Designing a minibinder against a Lokiarchaeota dehydratase

An aspartate projects its charge from one helix of the target, a dehydratase from Candidatus Lokiarchaeota, amid a mostly helical site of small polar and hydrophobic residues. The binder is a helical protein of 76 residues. All structures here are models, so every effect on binding is a prediction rather than a measurement.

Target: MDKEDLFFEDISTGMELPTSKRGPIVRQQLIDYASASGDYNKIHYDEGFAKIAKLPGCIAHGMLVMSIVGSHITDWAKGGVLKDFKIRFAGMTNENDTLMLKGKVLKKYSENGENLVEISVLSETQDERITTQGSAVIALKTK

Starting binder: GEERRERLIAAGRRQARRLGLSLSEEDIREIADAVLAAEGGDRSAALRRASEILRRNISPDSPHLVFFFAYEIMNQ

Predicted starting complex, target first:
Amino acid sequence: MDKEDLFFEDISTGMELPTSKRGPIVRQQLIDYASASGDYNKIHYDEGFAKIAKLPGCIAHGMLVMSIVGSHITDWAKGGVLKDFKIRFAGMTNENDTLMLKGKVLKKYSENGENLVEISVLSETQDERITTQGSAVIALKTK
Amino acid sequence: GEERRERLIAAGRRQARRLGLSLSEEDIREIADAVLAAEGGDRSAALRRASEILRRNISPDSPHLVFFFAYEIMNQ
Repeated sequence: MDKEDLFFEDISTGMELPTSKRGPIVRQQLIDYASASGDYNKIHYDEGFAKIAKLPGCIAHGMLVMSIVGSHITDWAKGGVLKDFKIRFAGMTNENDTLMLKGKVLKKYSENGENLVEISVLSETQDERITTQGSAVIALKTK
Repeated sequence: GEERRERLIAAGRRQARRLGLSLSEEDIREIADAVLAAEGGDRSAALRRASEILRRNISPDSPHLVFFFAYEIMNQ
């Protein structure tokens, strides 16, 4: 049993996850995601093209941001297993934005022999623009 | 043996556990080897190859998990 693991007994409904900070989002991250996903839309790596498309510059893929939020969840829920993860893309993340990642425990319950925690998650930029909103379900161990 | 390769394999096992993925040891080793083969070279090719291997085991409805996994291994 890892002393740093998060256990079901440690969870209270309404508790907030620790806030974490990710970024700034750099061009290389956008290029890396394009390679991994196969989504080479030029708005993600060509500043001139993005500006012709009326964007302030290059923007992150929505699913890259979802991956960053996912990392926040799994870093918090040490020893747990991500069972479900859903987000809504509420706003664009620009190159050089930094994301503030937040969450809150909505409920805890047991189902089919698993101890489950449902959380809300939110990402917003340094200038407080909301970029994603969502929820996740994590299975946690008991002590 | 190669310490770097072993660290990448360990990271792959850890990520598979955290994400609830049923990756075989062979798949994890193949991802690690793709990452190693591209060190000092074409980073994009390594990410593409690792992603191809991962897509065999991840739902097309969850493409973010592919990048999440591959990128974490690349940056170990």

Substitutions always refer to the binder. Each trial alters the running best, initially the starting design, and is compared with it.

Trial 1. With P63I, F67V and Y71E together in helix 4, the modelled interface deteriorates sharply, leaving no reliable docking arrangement. Binder P63 originally rests on target M63, and F67 on target D32, Y33, A36 and L64. Binder Y71 grazes target Q29 and D32, so glutamate there might be repelled by the aspartate, but no single cause is isolated.

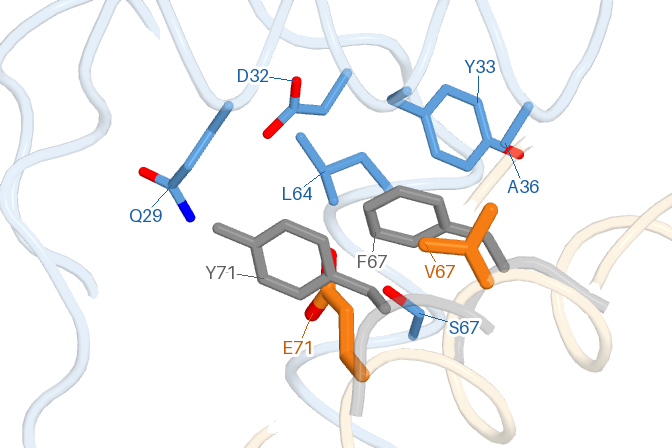
F67V and Y71E near target Q29, D32, Y33, A36 and L64, with old side chains gray, new ones orange and target residues blue. Each close-up shows one of several predicted models, with close polar atoms joined by dashes; the text counts only contacts that most of the models share.

Trial 2. R18Q, L47K and F68Y make the modelled interface deteriorate, and the binder's placement becomes uncertain. Glutamine cannot reproduce the salt bridge from R18, in helix 1, to target D75. The other substitutions add polar groups where L47 meets target D32 and F68 meets target G70 and S71. Any of the three could be responsible.

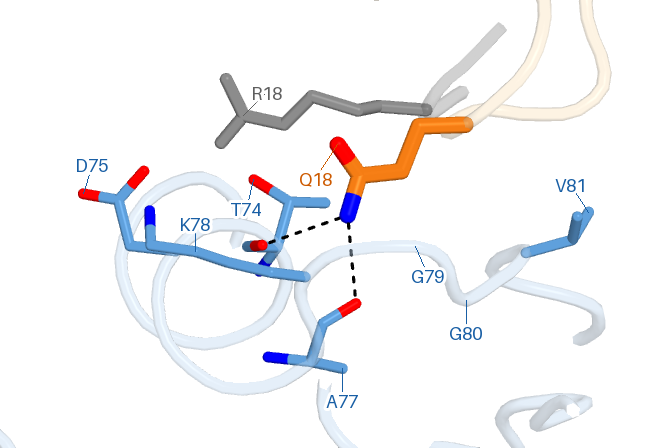
R18Q beside target T74, D75, K78 and V81.

Trial 3. Under R43Q alone, in helix 3, the modelled interface deteriorates and no dependable binding position emerges. The arginine lies against target D32 and forms a salt bridge with it. Glutamine is polar but uncharged, which suggests that hydrogen-bonding ability is not enough here.

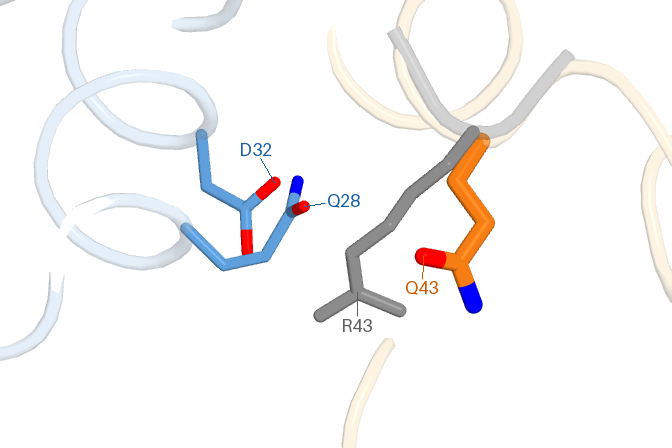
R43Q, laid onto the earlier design's pose, with target Q28 and D32.

Trial 4. The modelled interface deteriorates with R55L, also in helix 3, and the docking is unresolved. Arginine donates a hydrogen bond to the backbone of target A36. Leucine's shorter hydrocarbon side chain has no donor, so the loss of this anchor is a likely cause.

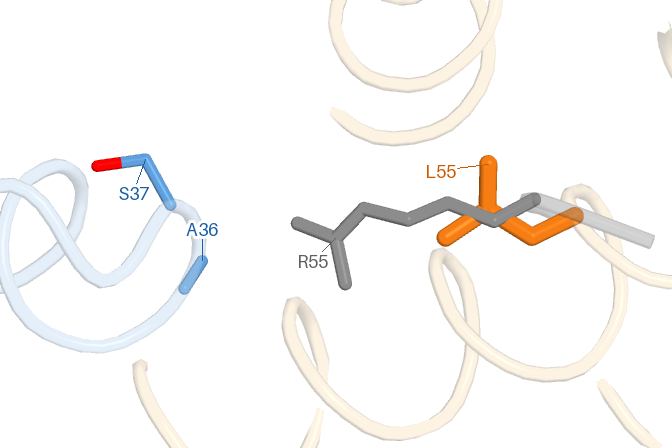
R55L near target A36 and S37.

Trial 5. R43L causes the modelled interface to deteriorate, again without a trustworthy placement. Leucine could offer packing surface but cannot pair with target D32. Since glutamine and leucine both fall short, the positive charge is probably what matters.

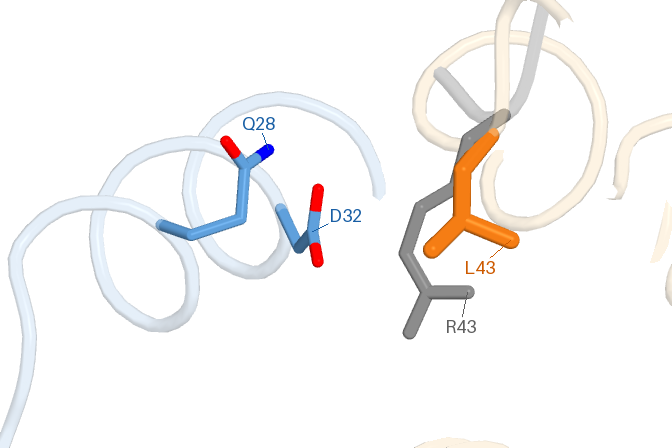
R43L with target Q28 and D32.

Trial 6. R48M, F67Y and E72K leave the modelled interface essentially unchanged. Methionine touches target S35 as arginine did, and tyrosine keeps the contacts with target Y33, A36 and L64 while losing D32. Binder K72 gains a salt bridge to target D75, yet the combination brings no net benefit. The starting design remains the running best.

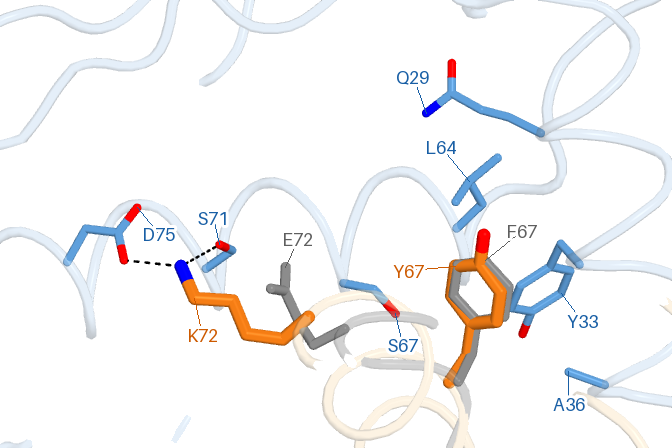
F67Y and E72K among target Y33, A36, L64, S71 and D75.

Trial 7. With G40D and F68I, the modelled interface improves, and both are carried forward. Binder position 40, in helix 2, has no steady target contact either way. Isoleucine 68 keeps target G70 and trades S71 for S67 and F85, perhaps because a compact branched side chain fits this surface better. Elsewhere, binder Q15 gains a hydrogen bond to target T74 and binder Y71 meets target I68, although binder H64 leaves target M63 and binder R18 approaches the like-charged target K78. The two substitutions' contributions cannot be separated.

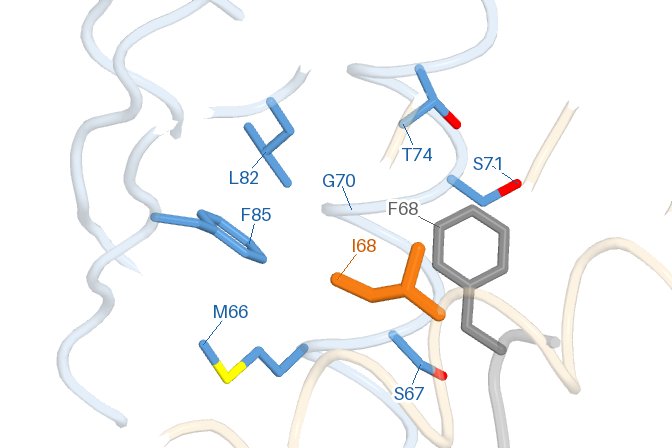
F68I against target S67, G70, S71 and F85.

Trial 8. Combining R43S and M74N makes the modelled interface deteriorate sharply, with no credible docking. Serine gives up the arginine's packing on target Q28 and its salt bridge to D32, while asparagine replaces a methionine that also lies against target D32. The result fits the earlier losses at position 43, though M74N may add to it.

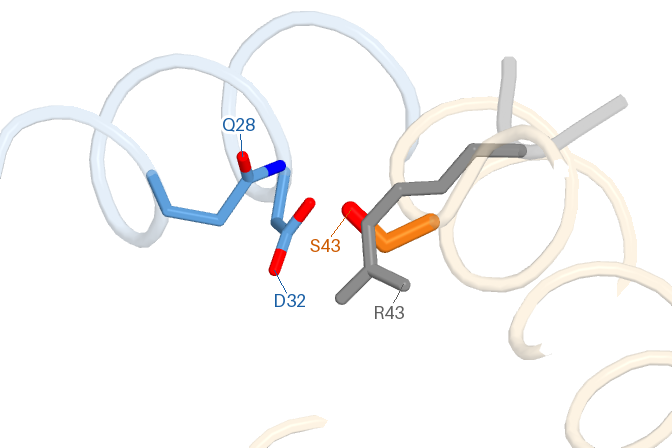
R43S, laid onto the earlier design's pose, with target Q28 and D32.

Trial 9. F67S improves the modelled interface and joins the running best. The phenylalanine ring covers target Y33, A36 and S37, whereas serine makes a hydrogen bond to Y33. A small hydroxyl-bearing side chain may satisfy the tyrosine while letting the helix settle more comfortably. Valine and tyrosine were tried only alongside other substitutions, so they do not test this reading directly.

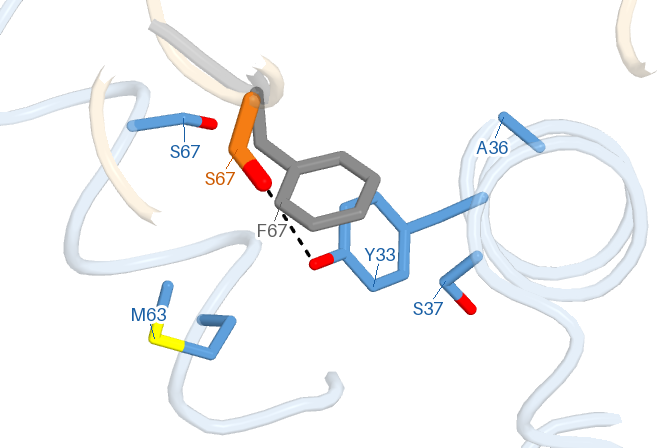
F67S near target Y33, A36 and S37.

Trial 10. The modelled interface improves again with A70I, which is retained. Alanine, in helix 4, has no steady contact, and isoleucine just reaches target A36. So light a touch hardly explains the gain; better packing within the binder is possible.

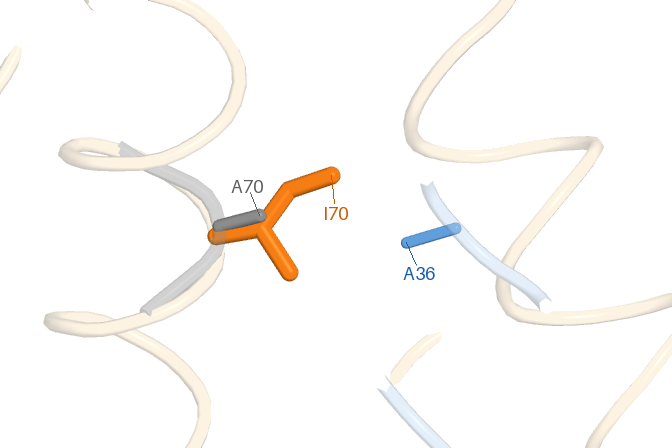
A70I beside target A36.

Trial 11. On substituting H64S, the modelled interface deteriorates. Histidine lies against both target M66 and F85, but serine reaches only M66. The ring probably supplies the length and flat surface needed to span the two hydrophobic residues.

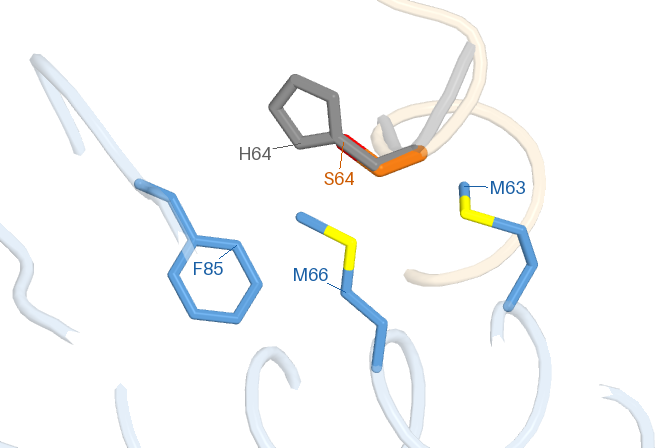
H64S with target M63, M66 and F85.

Trial 12. P63V leaves the modelled interface about level and is not kept. Proline and valine both only brush target M63, suggesting a tolerant position. The hydrogen bond from binder R55 to target A36 disappears without evident cost, so that bond alone may not explain trial 4.

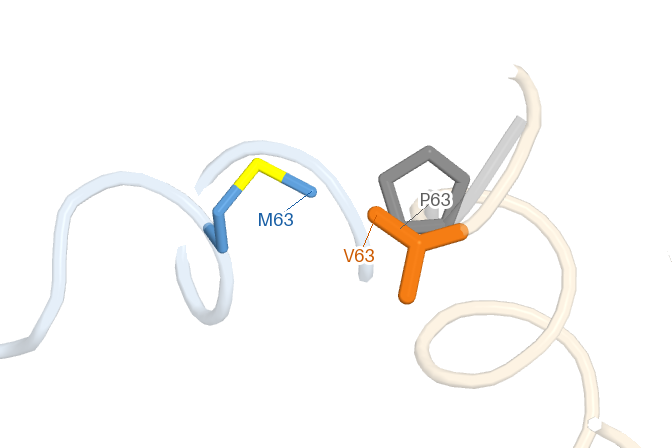
P63V next to target M63.

Trial 13. Q15R, in helix 1, makes little difference to the modelled interface and is set aside. A hydrogen bond to target T74 gives way to a salt bridge with D75. Binder R18 gains a hydrogen bond to the backbone of target T74, and the backbones of binder S67 and I68 bond to target S67. Binder E72 loses its bond to target S71 but also its proximity to the like-charged D75. These exchanges appear to balance.

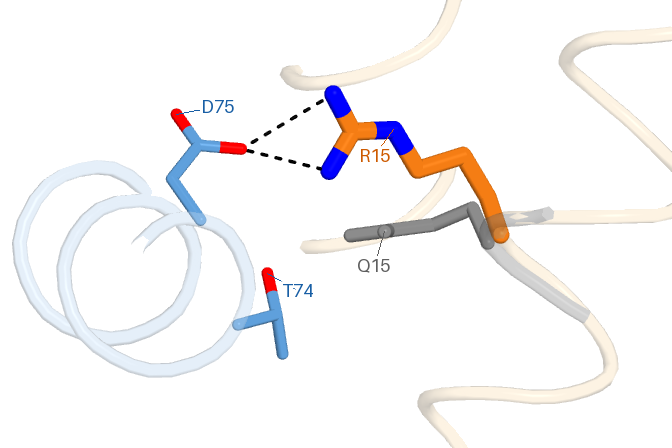
Q15R with target T74 and D75.

Trial 14. When S44V accompanies H64S, the modelled interface deteriorates sharply. Serine 64 again misses target F85, while valine 44, in helix 3, skims target S35 and Y40 just as serine did. The loss exceeds that from H64S alone, implicating valine, although its contacts do not show why.

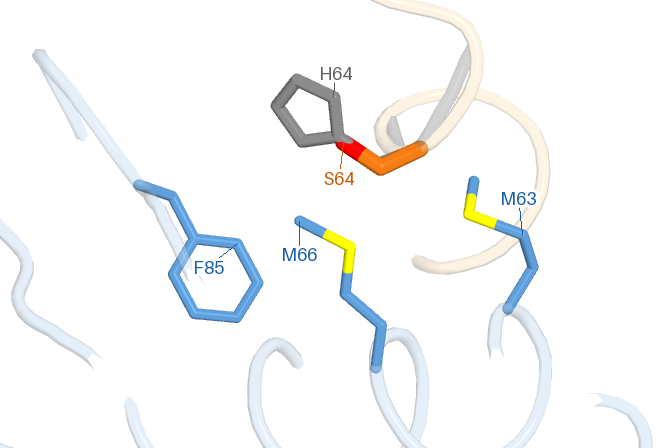
H64S near target M63, M66 and F85.

Trial 15. H64V with I68L makes the modelled interface deteriorate. Leucine keeps isoleucine's partners, target S67, G70 and F85, whereas valine retains target M66 but exchanges F85 for M63. Binder Y71 gains target L64, but the hydrogen bonds from binder Q15 to target T74 and binder E72 to target S71 vanish. Losing F85 at position 64 echoes trial 11, though leucine may share responsibility.

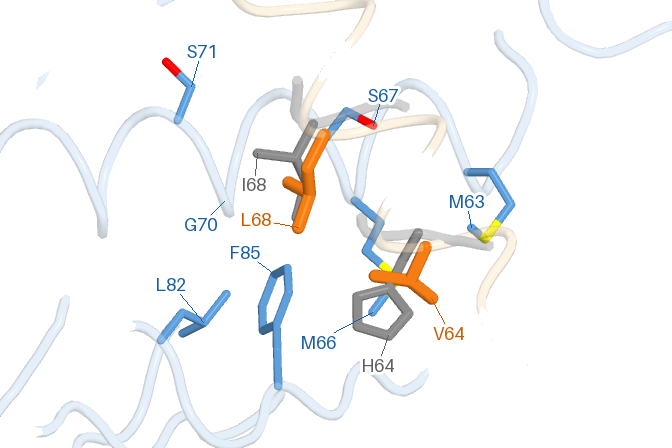
H64V and I68L among target M63, M66, S67, G70 and F85.

Trial 16. With R48Q, A50L and E72D, the modelled interface improves, and all three enter the running best. Glutamine preserves the arginine's hydrogen bond to target Y40, and position 50, in helix 3, still has no steady target contact. Aspartate, like glutamate, bonds to target S71 while lying near the negative D75. These unchanged contacts neither explain the gain nor assign it to one substitution.

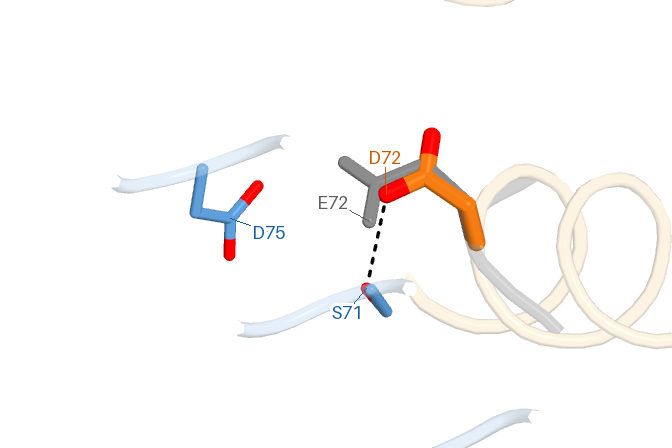
E72D with target S71 and D75.

Trial 17. E52R and M74L hold the modelled interface roughly steady and are not adopted. Neither residue at position 52 engages the target consistently, and leucine 74, like methionine, only grazes target D32. Binder S67 gains packing on target Y33 as binder R43 loses it on target Q28, possibly an even trade.

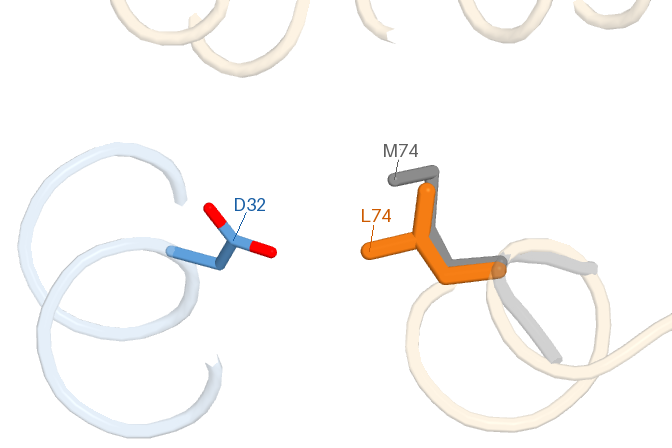
M74L near target D32.

The best design overall comes from trial 16 and carries G40D, R48Q, A50L, F67S, F68I, A70I and E72D. Its modelled interface is far better than the starting one and is confidently predicted.

Final binder: GEERRERLIAAGRRQARRLGLSLSEEDIREIADAVLAAEDGDRSAALQRLSEILRRNISPDSPHLVSIFIYDIMNQ

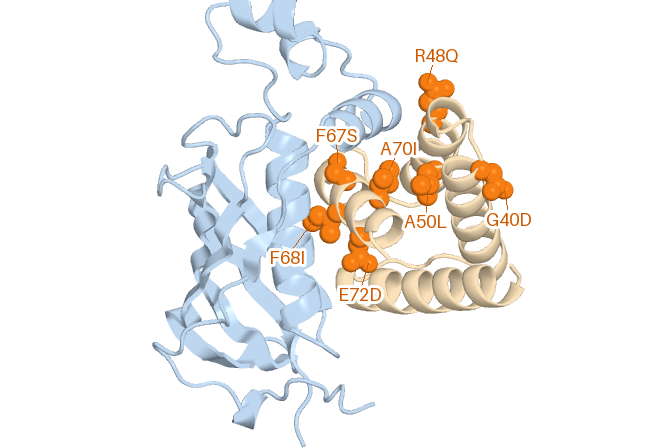
The final complex, with the target pale blue, the binder pale orange and side chains that differ from the start as orange spheres.

The predictions favor arginine at binder position 43 to pair with target D32, arginine at 55 near the backbone of target A36, and histidine at 64 to span target M66 and F85. In helix 4 they also favor a small serine at 67 to bond with target Y33 and isoleucine at 70, with isoleucine at 68 favored as part of a pair of substitutions. Around this core, binder Q15, Q48, S51 and D72 hydrogen-bond to target T74, Y40, A36 and S71, respectively, while the backbone of binder R18 bonds to that of target L82. The models argue against neutral residues at binder position 43, leucine at 55, small side chains at 64 and probably valine at 44. Adding a salt bridge to target D75 brings no predicted net gain in either design that tries it.